# Reading a nanobody interface, change by change

The target is an HTH-type transcriptional regulator MT1864/Rv1816-like C-terminal domain-containing protein from Actinomycetota, possibly just one domain of it: MGDDAVRAMGGAWRAMVAEHPGLYAATDRYPCSSDAELEDAVERVVQMLGQALAGYGLADDERIHAARTLRSAFHGFAHLEAGDGHPFALDLDDSFDRMVVLLCAGIRQMATVSA

The binder starts as this 126-residue nanobody: QVQLVESGGALVQPGGSLRLSCAASGFGGRPYIARWYRQAPGKEREWVAAISADGSSTTYEDSVKGRFTISRDDARNTVYLQMNSLKPEDTAVYYCAAHPDDDDDDWILARIYSHWGQGTQVTVSS

The two are predicted to dock like this:
Amino acid sequence: MGDDAVRAMGGAWRAMVAEHPGLYAATDRYPCSSDAELEDAVERVVQMLGQALAGYGLADDERIHAARTLRSAFHGFAHLEAGDGHPFALDLDDSFDRMVVLLCAGIRQMATVSA
Amino acid sequence: QVQLVESGGALVQPGGSLRLSCAASGFGGRPYIARWYRQAPGKEREWVAAISADGSSTTYEDSVKGRFTISRDDARNTVYLQMNSLKPEDTAVYYCAAHPDDDDDDWILARIYSHWGQGTQVTVSS
């Protein structure tokens, strides 16, 4: 739960986009699909995001804000990675790790303010 | 307050059939999307079937496709899962979950904060 779950979710998000960039792009505005592969991919993302947030003790409205933040950050990182949008010769895994640290610290602060 | 109550779980023989019901209340006439999940002992919960708010789109996990049918009766505010050709690996607690279909920009968030029933036990054993 918590920080470990956020890291795991982000890693799974990167893998999903790398393996299924077209399928992933379709999840952006998608309440329900007749395509089982797409629905399954969306369900994995939803479950992982919910599990990642469960360990922080956020108020209901703060949980929504945190979920938007995590979705936006991991979507942007994975999408740019798939499209060669990170041209500098620094290790992307290190950048990903630093992003996870920033996100988790921010989410913990949101829980403190909510309390 | 939204409430979902599952019923219809039972012990059945392999090859048998069951129909699960999910009685929904508290949506106040708002359209909602419903899904069935299941969780076998010692395993993670998995998605089984989904139905759109107007019932026009249904989707199934591969291992149940052709055997299970999700449906809805809006007059009774009830979602069903018809399970045919049941196998021992279908043994699980089955959960109904639902969320409103009224915010396209936040549909992932709506799914995360779905309302859940308490579950109903299905056991397939000879």

Numbering runs sequentially along each chain, with no antibody scheme. The target's site includes a loop from D28 to S34, a helical stretch bearing acidic E39, D40 and E43 and nonpolar V42, V46 and L49, and another bearing R63, I64, A67, R68 and R71.

All structures and binding outcomes here are computed rather than measured. Each step alters the working design, the best so far, and only improvements carry forward.

## The arginine edge and the target's loop

Would D106Q, in CDR3, be expected to raise or lower binding relative to the starting design? Neither; binding likely stays about the same, so D106 remains. Aspartate forms a salt bridge with the target's R68, whereas neutral glutamine only grazes R68 and R71. The binder's W107 also loses contact with target T27 and Y30. These contacts seem dispensable here.

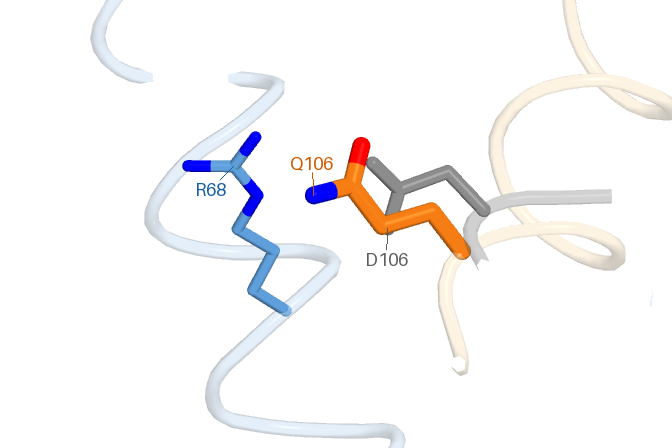
D106Q beside target R68, with the old side chain gray, the new one orange and the target's residue blue. Only one of the repeated predictions is pictured each time, with dashes for its possible hydrogen bonds; a bond that most other predictions lack is treated as absent in the text.

Is it true that the S52G variant, changed in CDR2, and the working design are predicted to bind about equally? Yes, and serine stays. It rests against the target's C32, which glycine, lacking a side chain, hardly reaches. The binder's W107 also loses a hydrogen bond to the target's D28 backbone, at no evident cost.

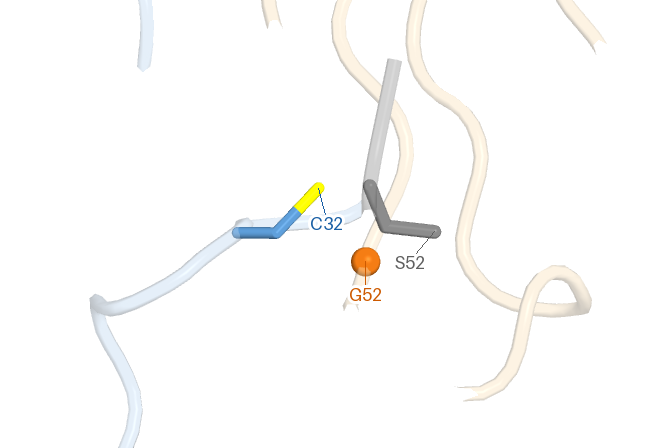
S52G beside target C32.

What is the predicted net effect on binding of S57F, also in CDR2? Essentially none, so it is set aside. Serine skims the target's C32, S33 and S34, while phenylalanine lies against them. However, binder S52 loses its packing with target C32, and binder W107 with target R29, which may offset the gain.

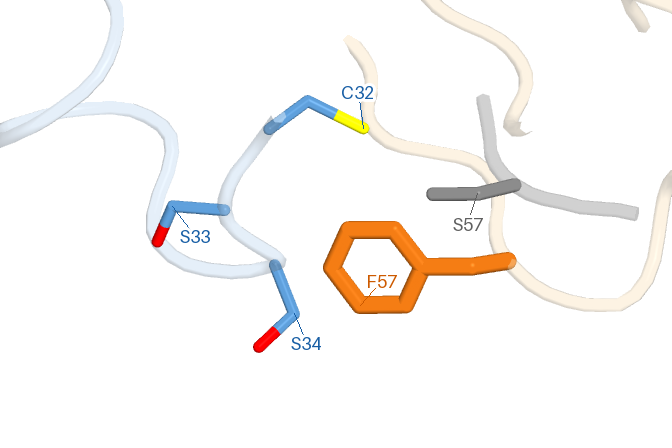
S57F with target C32, S33 and S34.

## The nonpolar patch and the loop beside CDR1

Should I112L, in CDR3, be expected to raise or lower binding? Raise it, most likely, and L112 joins the working design. Both side chains sit against the target's V46 and L49, so the contacts do not explain the gain. Leucine branches farther from the backbone and may fit this nonpolar surface more comfortably.

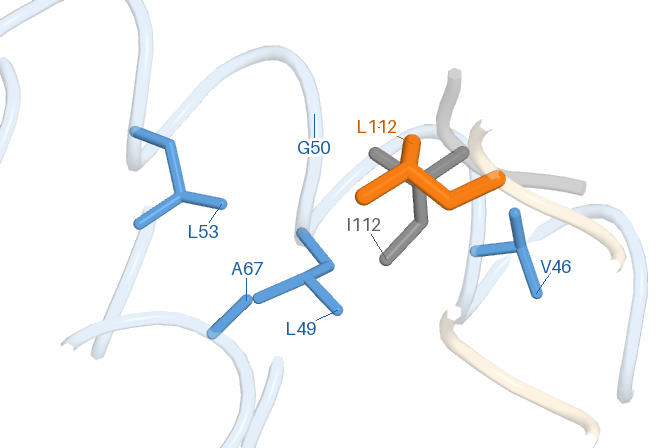
I112L with target V46, L49, G50, L53 and A67.

Are the I33E variant, changed in CDR1, and the working design predicted to bind about equally? They are, and I33 stays. Isoleucine nestles against the target's P31 and C32, which charged glutamate scarcely meets. Elsewhere, binder W107 and I108 gain packing while T59, L109 and R111 lose some, so the shifts may balance.

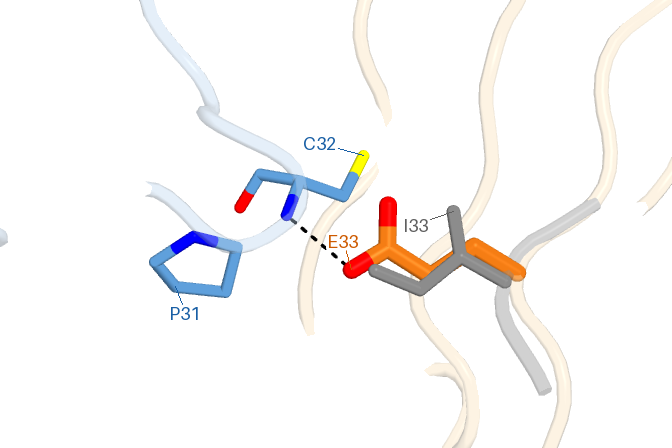
I33E beside target P31 and C32.

What net effect is expected from I108V, in CDR3? None to speak of, so the working design keeps isoleucine at this step. Isoleucine contacts the target's W13 and V46, and the smaller valine contacts W13 and R71, apparently an even trade.

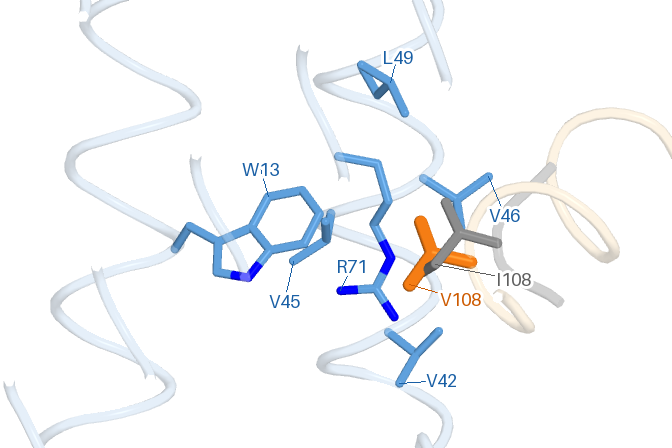
I108V with target W13, V46, R71 and their neighbors.

## The two flanks of the site

Would I51L and T59N together, both in CDR2, be expected to raise or lower binding? Lower it, most likely, and neither is kept. Residue 51 only brushes the target's C32 either way. T59 hydrogen-bonds to the target's S33 backbone and lies against S34, A36 and E39. Asparagine retains all this and adds bonds to the backbone of S34, D35 and A36. The contacts do not explain the loss, and neither change can be blamed alone.

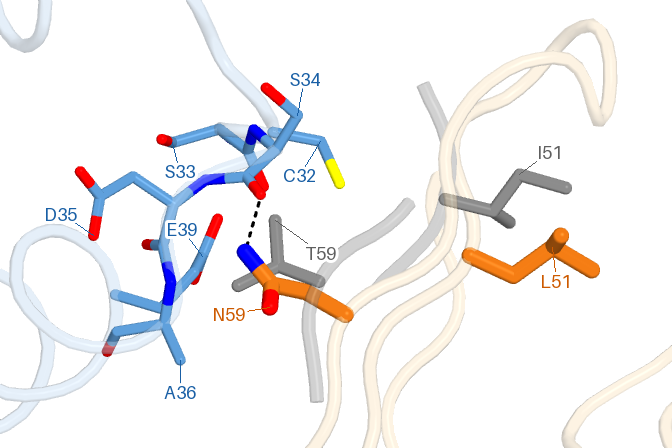
T59N and I51L with target C32 through A36 and E39.

Is it true that Y113F, in CDR3, leaves predicted binding about the same? No, the variant is predicted to bind better, and F113 is carried forward. In the working design, tyrosine only grazes the target's L53 and R63, whereas phenylalanine settles against I64 and A67. Removing the hydroxyl plausibly suits these nonpolar neighbors.

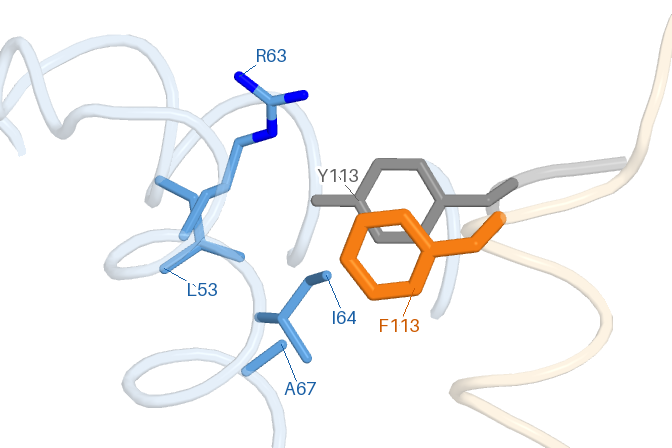
Y113F with target L53, R63, I64 and A67.

What is the net effect of pairing I33R in CDR1 with W107D in CDR3? A predicted loss in binding, so both are dropped. Isoleucine's packing with the target's P31 and C32 gives way to arginine's faint contact with Y30 and C32. Tryptophan rests on target P31, while aspartate merely skims R68. Binder R35 also loses its bonds to target P31 and E39, and binder D106 its salt bridge to target R71. Either new charge could be unsettling the interface.

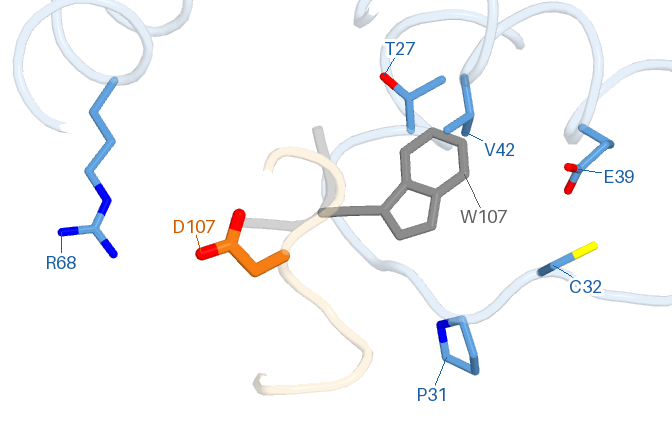
W107D with target T27, P31, C32, E39, V42 and R68.

Should T59H, in CDR2, be expected to raise or lower binding? Lower it, most likely, so histidine is not kept. It lies along the target's C32, S33 and S34, giving up threonine's hydrogen bond to S33 and contacts with A36 and E39. Binder I33 also loses packing with target C32, and binder W47 with target A36, suggesting that the bulky ring displaces its neighbors.

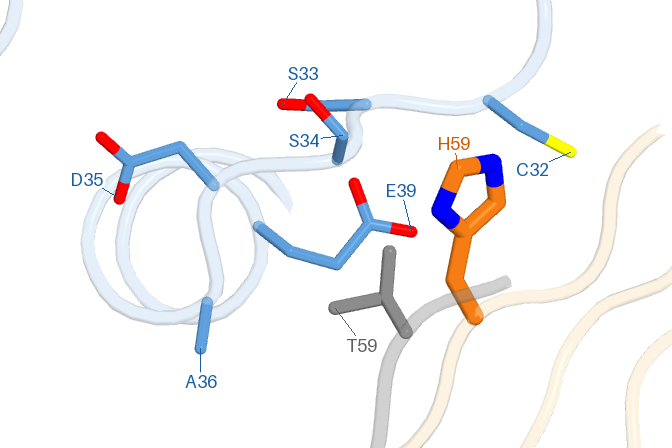
T59H with target C32 through A36 and E39.

Is a variant with T59P in CDR2 and I108V in CDR3 predicted to bind about as well as the working design? No, it is predicted to bind better, and both changes are adopted. Proline gives up the hydrogen bond to target S33 and the contact with A36, keeps S34 and E39, and adds C32. Valine keeps target R71 but leaves W13, and binder S57 now meets target S34. Since I108V alone was neutral in an earlier design, proline is the likelier contributor, perhaps by stiffening the backbone.

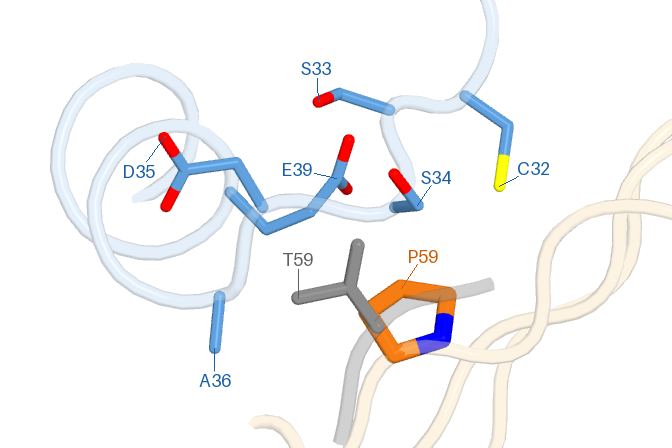
T59P with target C32 through A36 and E39.

## The loop and the central helix

What net effect comes from S52A in CDR2 with W107D in CDR3? A large predicted loss in binding, and neither is kept. Alanine preserves serine's contact with the target's C32. Tryptophan covers target Y30 and P31, but aspartate retains only P31. The binder's framework W47 also loses its hydrogen bond to target D40 and its packing with E43. Putting a negative charge near an acidic helix may be costly, though the changes are not separated here.

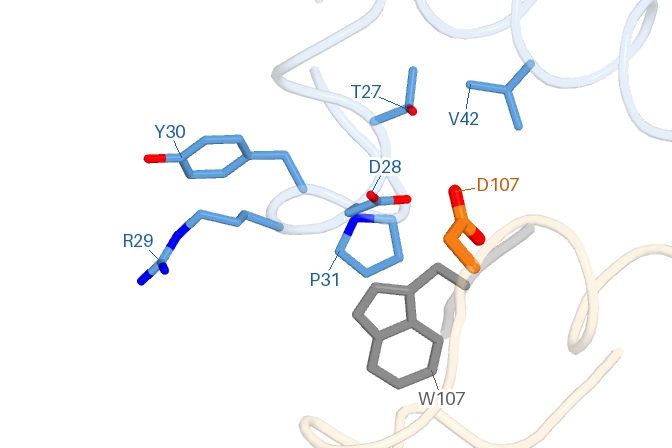
W107D with target T27 through P31 and V42.

Would W107Y with R111I, both in CDR3, be expected to raise or lower binding? Lower it, most likely, so the working design stands. Tyrosine keeps the target's P31, trades Y30 for V42 and hydrogen-bonds to E39. Arginine forms salt bridges with target E39 and E43, bonds to the E39 backbone and lies across V42 and V46; isoleucine retains only V46. Losing that charge pairing is a plausible cause, even though binder R35 gains a bridge to target E43, but tyrosine may contribute too.

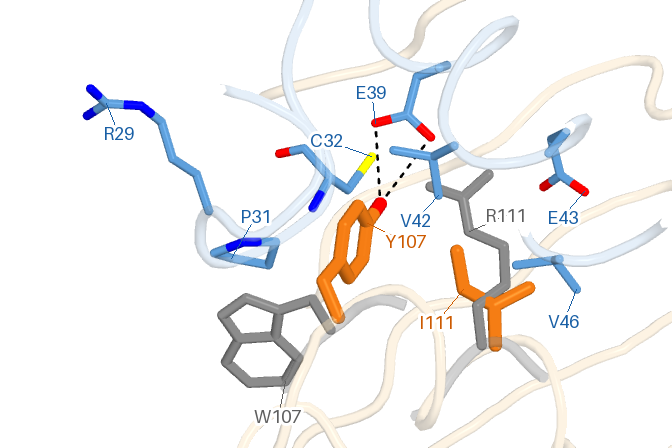
W107Y and R111I with target P31, E39, V42, E43, V46 and their neighbors.

Is it true that W107F with V108Q, both in CDR3, leaves predicted binding about equal? No, the variant is predicted to bind worse and is set aside. Phenylalanine contacts the target's Y30 and P31 as tryptophan does. Glutamine keeps valine's contact with target R71 and adds hydrogen bonds to T27 and R71, while binder W47 loses its bond to target D40. The smaller ring or the cost of burying a polar group could be responsible; the contacts do not decide it.

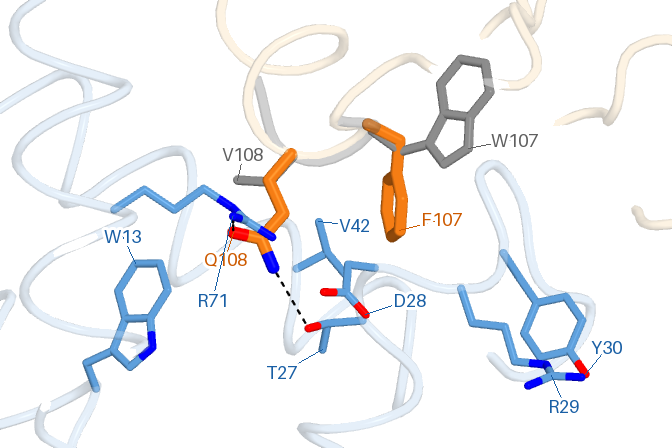
V108Q and W107F with target W13, T27 through Y30, V42 and R71.

What is the net effect of L112Y, in CDR3? A predicted loss in binding, so leucine stays. Tyrosine keeps leucine's contacts with the target's V46 and L49 and extends to G50, L53 and A67. Despite touching more, its large ring and polar tip may fit this nonpolar patch less well.

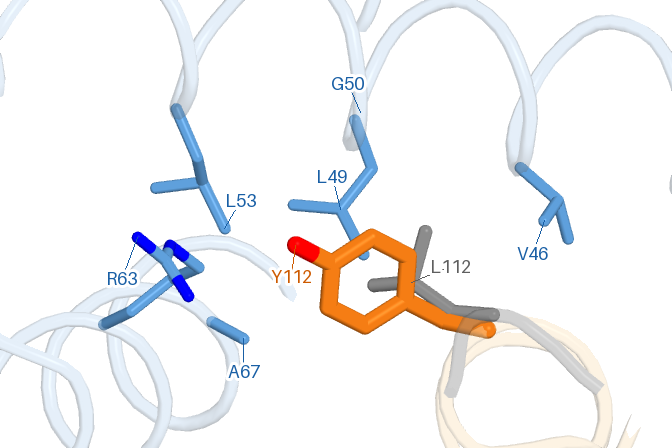
L112Y with target V46, L49, G50, L53, R63 and A67.

Should W107Q alone, in CDR3, be expected to raise or lower binding? Lower it, most likely, and tryptophan remains. Both residues contact the target's Y30 and P31, so the partners alone offer no explanation. A broad aromatic face probably complements these rings better than a flexible amide does.

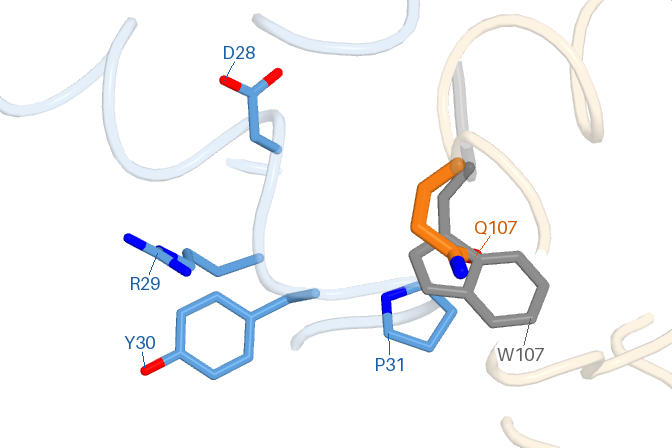
W107Q with target D28, R29, Y30 and P31.

Are the S52T variant, changed in CDR2, and the working design predicted to bind about equally? No, the variant is predicted to bind worse, so serine stays. Both residues meet the target's C32, but with threonine the binder's P59 loses its packing with target S34. Since glycine was tolerated earlier, the extra methyl group may be crowding a tight spot.

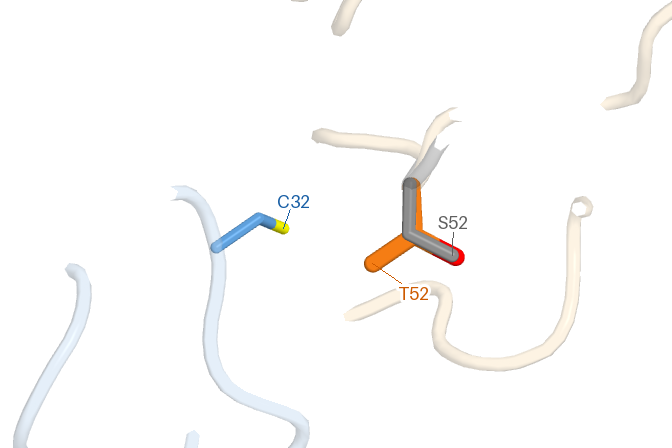
S52T beside target C32.

What is the net effect of S52F in CDR2 with R111P in CDR3? A large predicted loss in binding, and both are dropped. S52 ordinarily contacts the target's C32, and R111 engages target E39, E43, V42 and V46. The variant cannot be placed reliably on the target, so its contacts are unknown. Crowding at 52, lost charge at 111 or a proline-distorted CDR3 could each contribute.

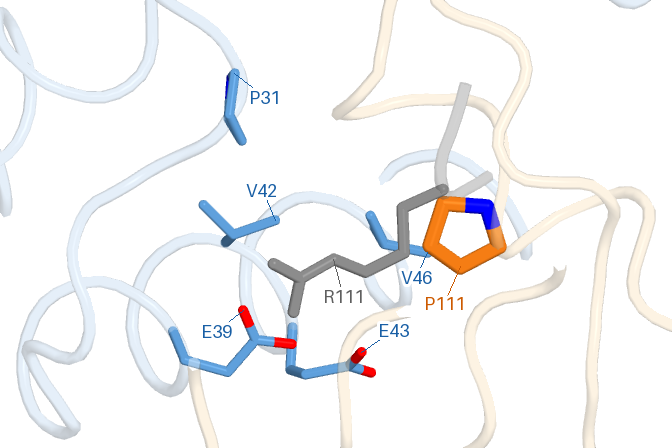
R111P with target P31, E39, V42, E43 and V46.

## The whole interface

The best design carries T59P, I108V, I112L and Y113F, and is predicted to bind far better than the start: QVQLVESGGALVQPGGSLRLSCAASGFGGRPYIARWYRQAPGKEREWVAAISADGSSTPYEDSVKGRFTISRDDARNTVYLQMNSLKPEDTAVYYCAAHPDDDDDDWVLARLFSHWGQGTQVTVSS

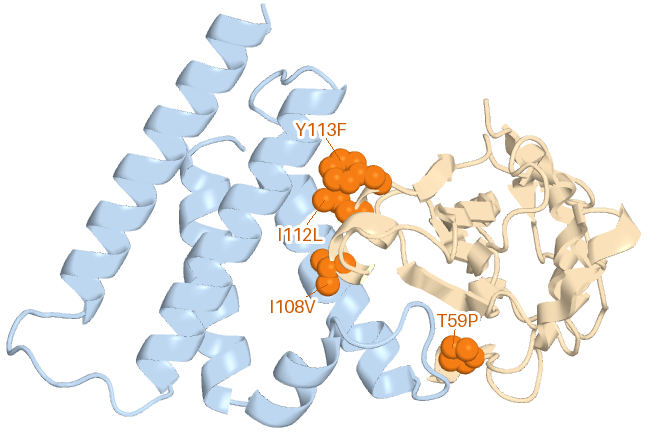
The final complex, with the target pale blue, the binder pale orange and side chains that differ from the start as orange spheres.

The predictions favor a binder that meets the target's acidic helix with positive charge and hydrogen bonds. Binder R111 pairs with target E39 and E43, and binder R35 with E39, while framework Y37 and W47 bond to target E43 and D40 respectively. None of these binder positions is tested alone.

On the target's nonpolar surfaces, the predictions favor well-fitted hydrophobic side chains: leucine at 112 against V46 and L49, phenylalanine at 113 against I64 and A67, and tryptophan at 107 against Y30 and P31. Beside the target's C32, they favor a very small residue at 52 and proline at 59, the latter adopted together with valine at 108. Binder positions 33, 57, 106 and 108 each tolerate the single change tried there.

The predictions argue against enlarging 52, placing histidine at 59 or tyrosine at 112, replacing W107 and, less certainly, removing the charge at 111. Extra contacts or hydrogen bonds alone are no guarantee of better predicted binding.